Engineer: The target is a DUF3828 domain-containing protein from Prevotellaceae: MNKMKIYLIVCFFYVSLLPIQAQDSNAEFFFKKVLTCNTRIWESKTSPDSINKQLIDLYQKTCTKRLFGKLVNELKQNGLDHDLITSDYGFDKHSLKTINVSKYSFNIYRVSYQVFMPDINGKQKKYDVVLYYEIKMVNKNFKINGISVLLENGTICRIV

The starting nanobody is: QVQLVESGGGLVQPRGSLRLSCAASGFYRRIFYVSWYRQAPGKEREMVSTIDIPDGDTNYSDSVKGRFTISRDNAKNTVYLHMNSLKPEDTAVYYCNAKLRNSNPWGQGTQVTVSS

This is the structural model for those sequences.
Amino acid sequence: MNKMKIYLIVCFFYVSLLPIQAQDSNAEFFFKKVLTCNTRIWESKTSPDSINKQLIDLYQKTCTKRLFGKLVNELKQNGLDHDLITSDYGFDKHSLKTINVSKYSFNIYRVSYQVFMPDINGKQKKYDVVLYYEIKMVNKNFKINGISVLLENGTICRIV
Amino acid sequence: QVQLVESGGGLVQPRGSLRLSCAASGFYRRIFYVSWYRQAPGKEREMVSTIDIPDGDTNYSDSVKGRFTISRDNAKNTVYLHMNSLKPEDTAVYYCNAKLRNSNPWGQGTQVTVSS
């Protein structure tokens, strides 16, 4: 049965034929997947212990060893107090539709999107979010090594 | 770990003015809006004023509209409540409260006393 081999060859061949576009697309797909998975875990209606286990598993798969250690320590110290991957700025289904991923500098990606939150009057309001992720390649896999946020005062602040 | 510290309370004569400050720490976490509340002895805590941190939109309770002004200084991570034309009825402990994604931390409060 050669259908699986043919599929894998075609998939690899596409990556070879579109080297620049595939490399840019790989970063975009990575962040979309991480942010979507993170949000699904946070919104699950399972026990806090189950949510913690799923977050730790996500961090282990998507972060460097250094960042993983810091995030697990934050989770132990503060519990499910805030969303560490987005620095509590959030990510929702509208965010996935509005996400823009671009290279900011050497190994740093700028990720922008909109998120919904109730405003001061209880009406749903769109808020702009800009995050900066430092990436390292570890065994040919994307790993987040640092997270920074664009603050309301216009400065970029390294969170972790 | 957002912490809020109020200051600027005190004793003031009627028709006087005070400016309260709410200084926030831990700004790597998103604060969507900040509210001032007040509580007089034996009364329920009531909202006084709220400000949206990203865009500066405001609202006020009817009891303070036209006398109080809320403002923000995002560079200093501080929200102000400028209180004018103070009345004895404004006597209360004033608290700031911040809305984050998953929490609503409170400050410890600052006493405002308007003499009768």
């Amino acid at each position: 049965m050669n259908k699986m081999k043919i599929y894998l060859i075609v998939c690899f061949f596409y990556v070879s034929l579109l080297p620049i576009q595939a490399q840019d697309s790989n970063a975009e797909f990575f962040f979309k997947k991480v942010l979507t998975c993170n949000t699904r875990i946070w919104e699950s209606k399972t026990s806090p212990d189950s949510i913690n286990k799923q977050l730790i598993d996500l961090y282990q798969k998507t972060c460097t060893k250094r960042l993983f250690g810091k995030l697990v320590n934050e989770l132990k110290q503060n519990g499910l107090d805030h969303d560490l991957i987005t620095s509590d700025y959030g990510f929702d289904k509208h965010s996935l539709k509005t996400i823009n991923v671009s290279k900011y500098s050497f190994n740093i990606y700028r990720v922008s999107y909109q998120v919904f939150m109730p405003d001061i009057n209880g009406k749903q309001k769109k808020y702009d979010v800009v995050l900066y992720y430092e990436i390292k390649m570890v065994n040919k896999n994307f790993k987040i090594n640092g997270i920074s946020v664009l603050l309301e005062n216009g400065t970029i602040c390294r969170i972790v | 770990q957002v912490q809020l510290v109020e200051s600027g309370g005190g004793l003031v004569q009627p028709r006087g003015s005070l400016r309260l400050s709410c200084a926030a720490s831990g700004f790597y976490r998103r604060i969507f809006y900040v509210s001032w509340y007040r509580q007089a002895p034996g009364k329920e805590r009531e909202m006084v004023s709220t400000i949206d941190i990203p865009d500066g939109d405001t609202n006020y309770s009817d009891s303070v509209k036209g006398r109080f002004t809320i403002s923000r200084d995002n560079a200093k991570n501080t929200v102000y409540l400028h209180m004018n034309s103070l009345k004895p009825e404004d006597t209360a402990v004033y608290y700031c409260n911040a809305k984050l994604r998953n929490s609503n931390p409170w400050g410890q409060g600052t006493q405002v006393t308007v003499s009768s």

Analyst: All structures and binding outcomes here are computed predictions, not measurements.

Engineer: The first replacement, numbering each chain sequentially, is D57G. Binder Asp57 in CDR2 only grazes target Ile120 and Lys125. Is it likely to harm binding?

Analyst: No, it is predicted to be neutral, so the parent sequence stays. Gly57 still brushes Ile120, and the aspartate seems to add little.

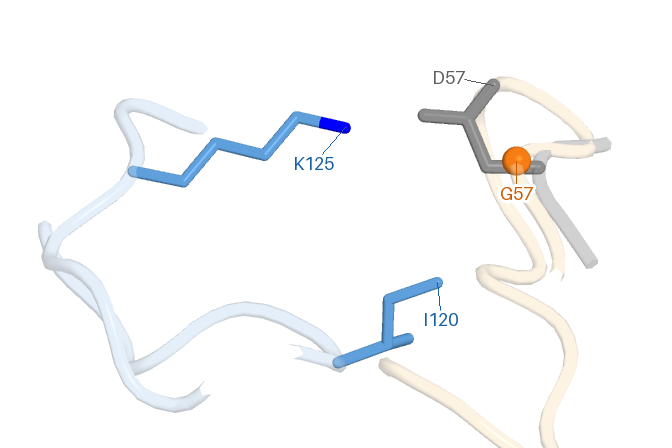
D57G is shown by target Ile120 and Lys125, with the old side chain gray, the new orange and target residues blue. Dashes in these pictures mark polar contacts in a single prediction; the discussion ignores those that don't recur across predictions.

Engineer: Would you keep R30V+D57E+N59V+K99L? Binder Arg30 in CDR1 meets target Tyr89, the Asp128 backbone and Glu152, while binder Asn59 meets target Ile120 and Asn121. The other two make marginal contact.

Analyst: Drop it; predicted binding suffers. The valines keep the packing but lose the hydrogen bonds and the Glu152 salt bridge, which may explain the decline.

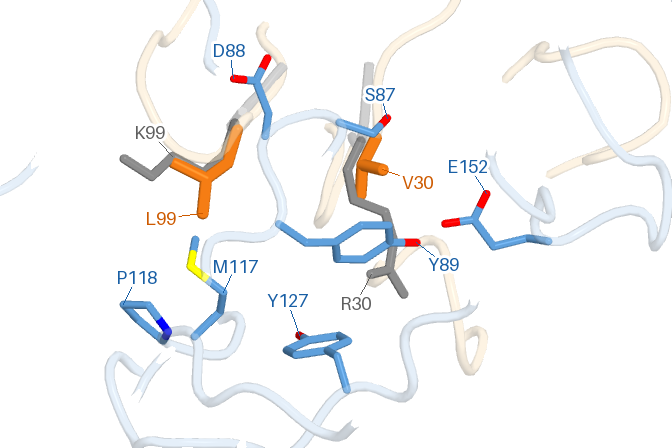
R30V and K99L are shown with target Tyr89, Met117 and Glu152.

Engineer: Would Y28W+D52N+P54Q+R101K be an upgrade? In order, the old residues touch target Ile159; Lys125 and Tyr127; Tyr127 and Glu152; and Asp88 and Gly90.

Analyst: No, a predicted downgrade. The pose shifts, and although binder Lys101 pairs with target Glu43, salt bridges to Lys125 and Asp81 disappear. No single replacement can be blamed.

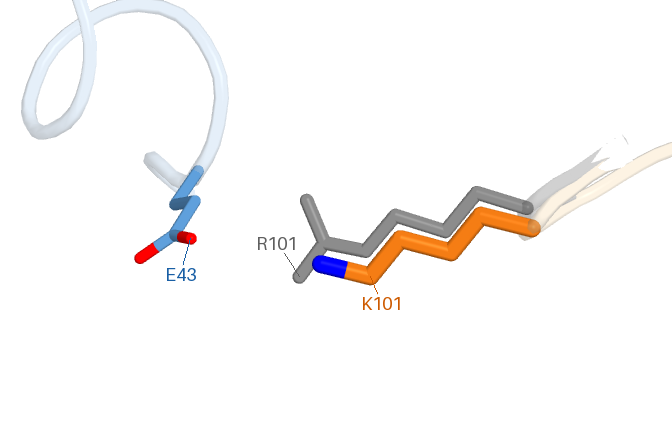
R101K is shown by target Glu43, with the old binder overlaid on the new pose.

Engineer: Is R29Q+R30L harmful? Binder Arg29 forms salt bridges with target Asp81 and Asp88, and Arg30 with target Glu152.

Analyst: Yes, likely harmful. Gln29 hydrogen-bonds to Asp88 and Leu30 rests against target Tyr89, but the bridges are gone. This acidic surface probably prefers positive partners.

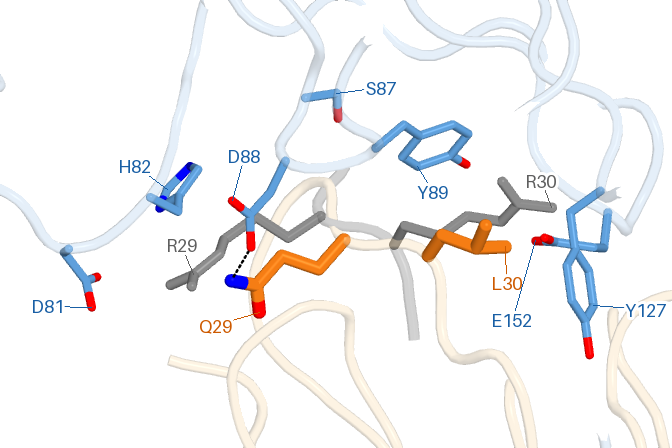
R29Q+R30L is shown with target Asp81, Asp88, Tyr89 and Glu152.

Engineer: Binder Asn102 in CDR3 hydrogen-bonds to target Asp88. Keep N102R or drop it?

Analyst: Keep it; predicted binding improves, making this the parent sequence. Arg102 lies against target Trp42 and Asp88, where a long, positive side chain plausibly suits both ring and acid.

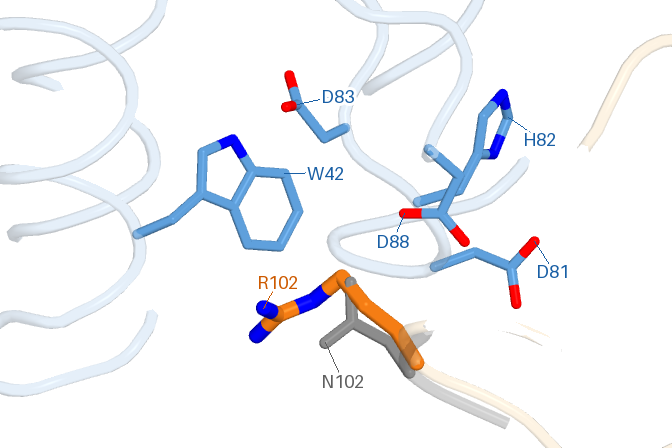
N102R is shown with target Trp42 and Asp88.

Engineer: Suppose we swap in F32H, where the CDR1 phenylalanine sits against target Met117 and Tyr127. An upgrade?

Analyst: No, a computed downgrade. His32 keeps both neighbors, but binder Asp52 loses its hydrogen bond to Tyr127 and lies near target Asp119, a like charge. A smaller, more polar ring probably fits this hydrophobic patch less well.

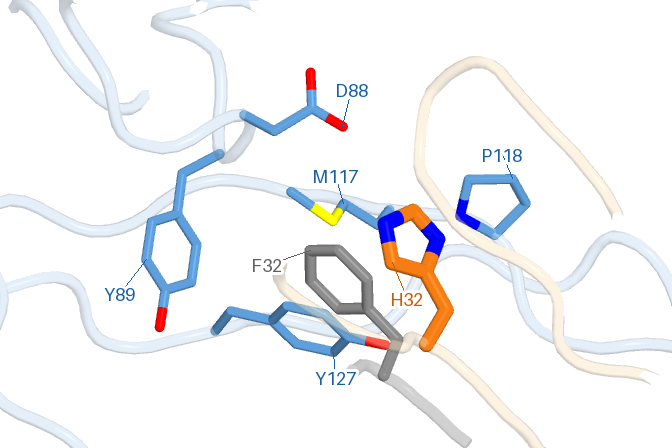
F32H is shown with target Met117 and Tyr127.

Engineer: Would F27Y+R29S+F32W+I53A hurt? Binder Phe27 and Ile53 have little contact, Arg29 pairs with target Asp81, and Phe32 covers that same patch.

Analyst: Yes, it is predicted to. Tyr27 reaches target His82, Leu84 and Ile159, and Trp32 stays on the patch. Losing the Asp81 bridge and the hydrogen bond to target Tyr127 may outweigh the added packing.

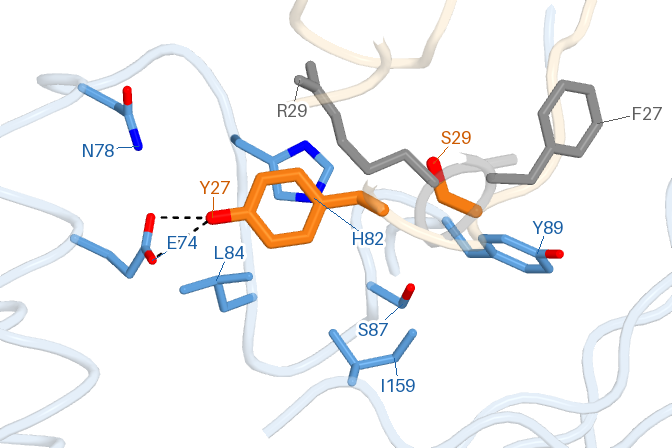
F27Y and R29S are shown with target His82, Leu84 and Ile159.

Engineer: Would you keep R29M+D52E+P54G+D57N? Binder Arg29 pairs with target Asp81, both aspartates now pair with target Lys125, and the proline rests on target Tyr127 and Glu152.

Analyst: Drop it; modeled binding suffers. Met29 and Asn57 form no salt bridges, Gly54 gives up the packing, and Glu52 keeps Lys125 but approaches target Asp119. Any of these could contribute.

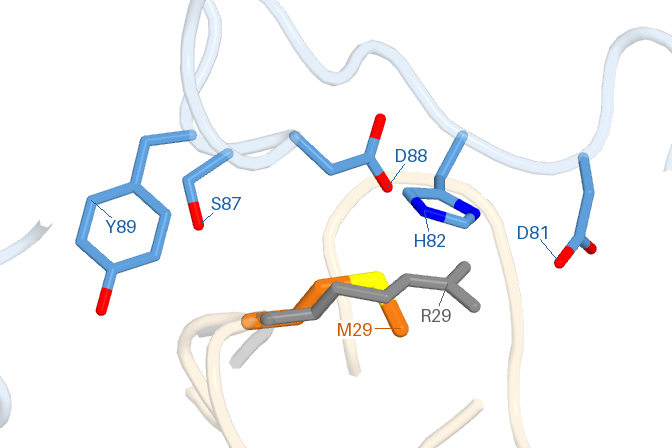
R29M is shown with target Asp81, His82 and Asp88.

Engineer: Is R29K+D52N an upgrade? It replaces the binder's partners for target Asp81 and Lys125.

Analyst: No, a predicted downgrade. Lys29 touches target His82 and Asn52 hydrogen-bonds to target Tyr127, but both lose their salt bridges. Positive charge alone may not substitute for arginine's reach and shape.

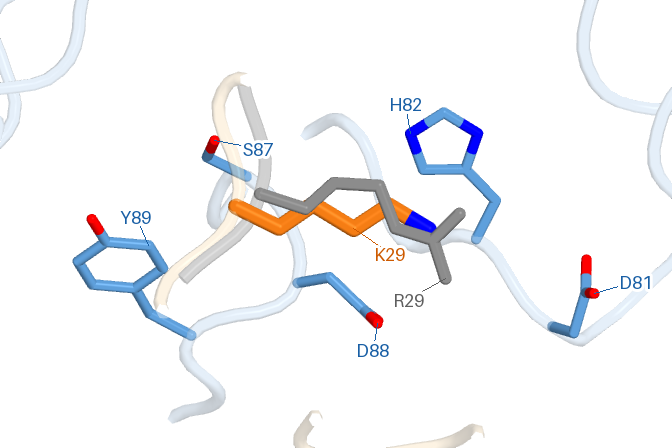
R29K is shown with target Asp81 and His82.

Engineer: Is D57E+T58S harmful? Binder Asp57 pairs with target Lys125, and Thr58 skims target Ile120.

Analyst: No, likely neutral, and it isn't carried forward. Glu57 keeps the bridge and leans on Ile120, a gain perhaps offset by repulsion from target Asp119.

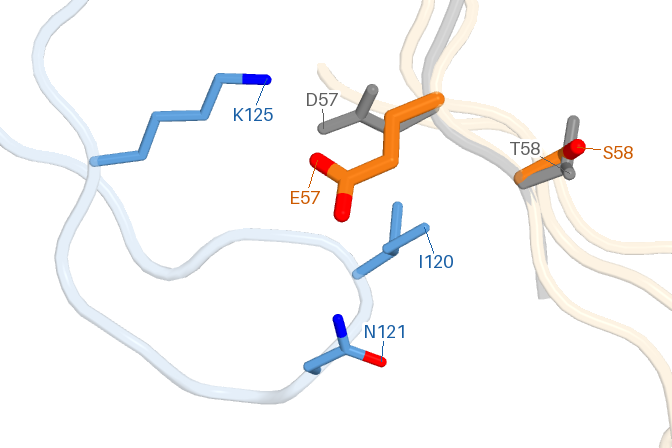
D57E+T58S is shown with target Ile120 and Lys125.

Engineer: Keep or drop Y33L+R101F? Binder Tyr33 touches target Asp119 and Ile120, while Arg101 in CDR3 lies along target Asp88, Gly90 and Met117.

Analyst: Keep it; computed binding improves, and it becomes the parent sequence. Leu33 holds the same contacts, while Phe101 covers target Gly90, Val115 and Met117. Binder Phe32 also reaches Val115. Better hydrophobic burial is a plausible reason, though neither replacement is tested alone.

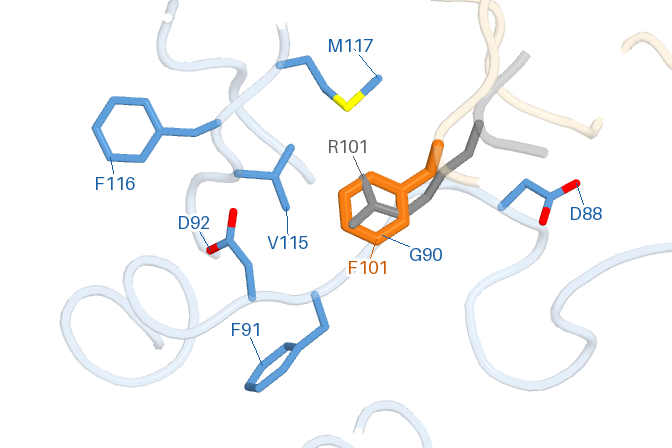
R101F is shown with target Gly90, Val115 and Met117.

Engineer: Would Y28I+N59L be an upgrade? Binder Tyr28 contacts target Ser87 and Ile159, and Asn59 hydrogen-bonds to the backbone of target Ile120.

Analyst: No, more of a wash in the predictions, so the parent sequence stands. Ile28 keeps both contacts and Leu59 sits against Ile120 without the hydrogen bond, suggesting that bond is dispensable.

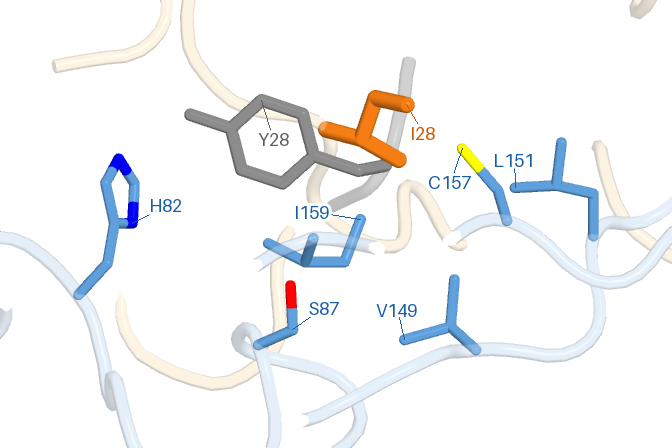
Y28I is shown with target Ser87 and Ile159.

Engineer: Is F32Y+N59V+L100S+R102N harmful? In order, the old residues touch target Val115, Met117 and Tyr127; Ile120; Asp88 and Met117, faintly; and Trp42 and Glu43.

Analyst: No, likely beneficial, and this becomes the parent sequence. Tyr32 keeps its packing and hydrogen-bonds to the backbone of target Tyr89. Ser100 and Asn102 both hydrogen-bond to Asp88, and binder Phe27 settles against target Glu74, His82 and Leu84. These gains may explain the result, but the round doesn't show that restoring Asn102 helps by itself.

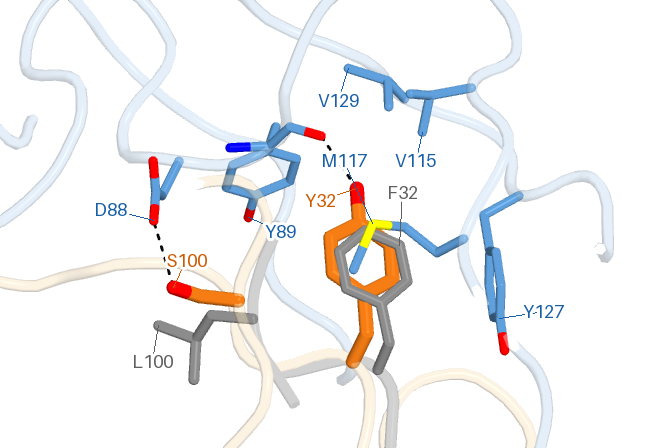
F32Y and L100S are shown with target Asp88, Tyr89 and Met117.

Engineer: Binder Ser100 now hydrogen-bonds to target Asp88. Would you keep S100A?

Analyst: Either way; predicted binding doesn't shift, so serine stays. Ala100 still nestles against Asp88, which suggests the hydroxyl is optional.

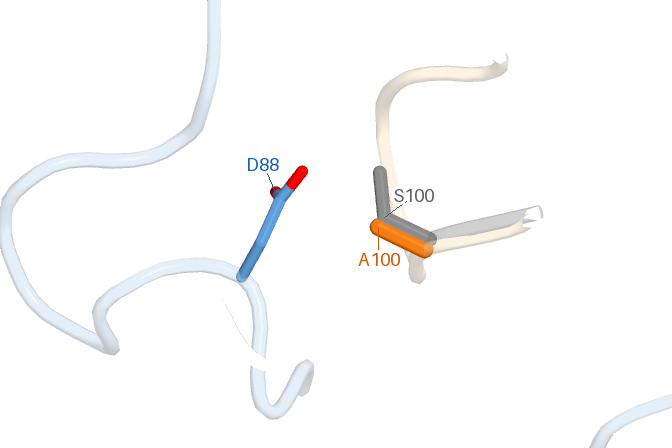
S100A is shown with target Asp88.

Engineer: Suppose we use R30M+Y32F+T50Y+T58V. Binder Arg30 and Tyr32 make polar links to target Asp128, Glu152 and Tyr89, and both threonines lie by target Ile120. An upgrade?

Analyst: No, a large predicted downgrade. The binder can't be placed reliably, so there are no contacts to interpret. Lost polar links or crowding by the new Tyr50 are only guesses.

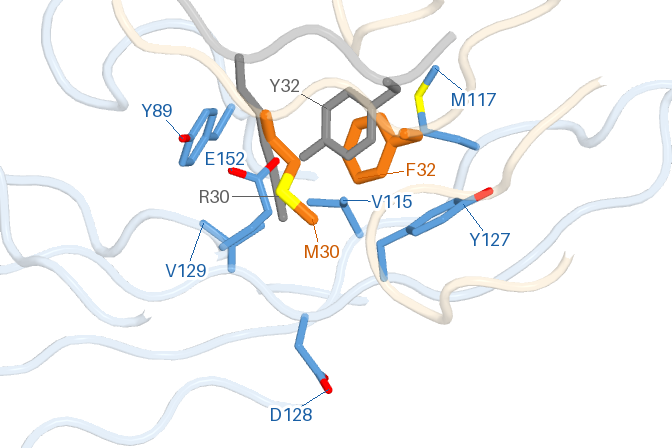
R30M and Y32F are shown with target Tyr89, Asp128 and Glu152.

Engineer: Binder Lys99 in CDR3 lies against target Met117 and Pro118. Is K99R likely to hurt?

Analyst: No, likely neutral, leaving the parent sequence unchanged. Arg99 keeps the Met117 contact, so either long side chain seems adequate.

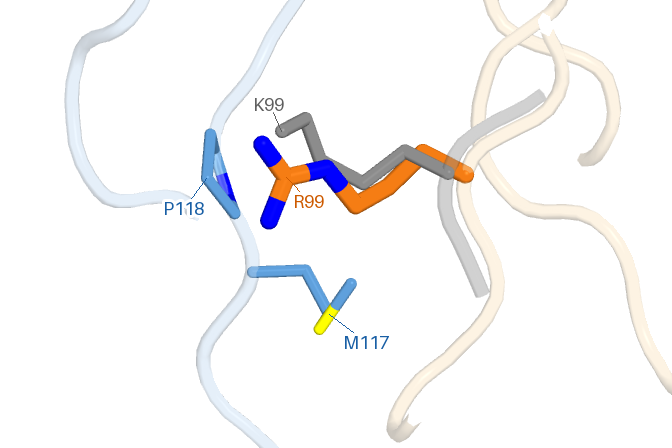
K99R is shown with target Met117 and Pro118.

Engineer: Keep or drop S100N, at the binder serine bonded to target Asp88?

Analyst: Drop it; predicted binding suffers badly. Asn100 touches Asp88 without the hydrogen bond, and binder Tyr28 and Arg29 lose theirs to target His82. Since alanine is tolerated, the larger amide may be disturbing the neighboring loop. An earlier parent sequence accommodates leucine, though, so size alone is an incomplete explanation.

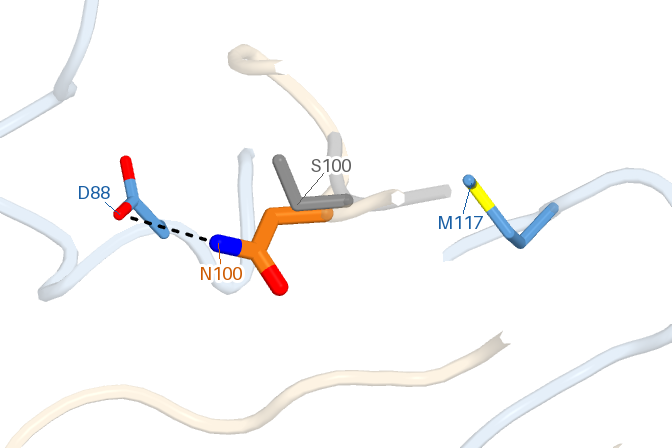
S100N is shown with target Asp88 and Met117.

Engineer: Would Y32D+I51T+D55S+S100G be an upgrade? Binder Tyr32 covers the target's Met117 patch, Ile51 grazes target Ile120, Asp55 pairs with target Lys125, and Ser100 bonds to target Asp88.

Analyst: No, a steep computed downgrade, with no trustworthy binding arrangement. Putting an acid on a hydrophobic patch could be costly, but the other replacements may share the blame.

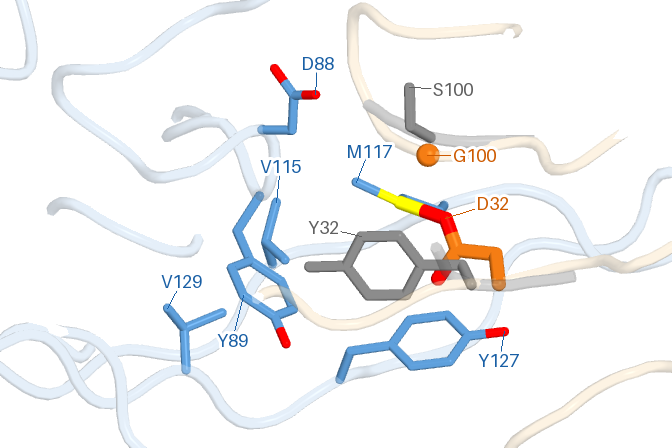
Y32D and S100G are shown with target Asp88, Tyr89 and Met117.

Engineer: Which design comes out best?

Analyst: The one from round thirteen, predicted to bind far better than the start. Its net changes are F32Y+Y33L+N59V+L100S+R101F, giving: QVQLVESGGGLVQPRGSLRLSCAASGFYRRIYLVSWYRQAPGKEREMVSTIDIPDGDTVYSDSVKGRFTISRDNAKNTVYLHMNSLKPEDTAVYYCNAKSFNSNPWGQGTQVTVSS

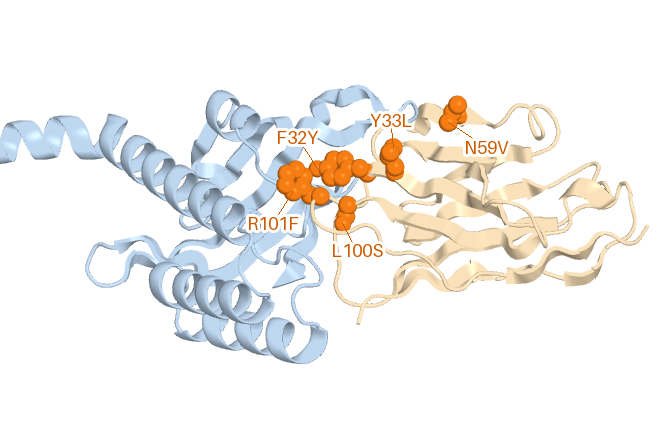
The final complex is shown with the target pale blue, the binder pale orange and side chains that differ from the start as orange spheres.

Engineer: What does this target want from a binder?

Analyst: The predictions favor aromatic packing surrounded by matched charges. Binder Tyr32 and Phe101 cover target Val115 and Met117, with the tyrosine also bonding to the target backbone. Binder Arg29 and Arg30 pair with target Asp81 and Glu152, while binder Asp52 and Asp55 pair with target Lys125.

Beside target Asp88, they favor serine or alanine at binder position 100, with asparagine or arginine at 102 depending on context. Binder Phe27 and Tyr28 add packing around target Ile159, as binder Leu33 and Val59 do around target Ile120. Binder positions 57 and 99 tolerate some change.

They argue against histidine at 32 and especially asparagine at 100. Removing the CDR1 arginines or the charges at 52 and 55, or putting an acid at 32, also looks unfavorable, though that evidence comes only from combined replacements.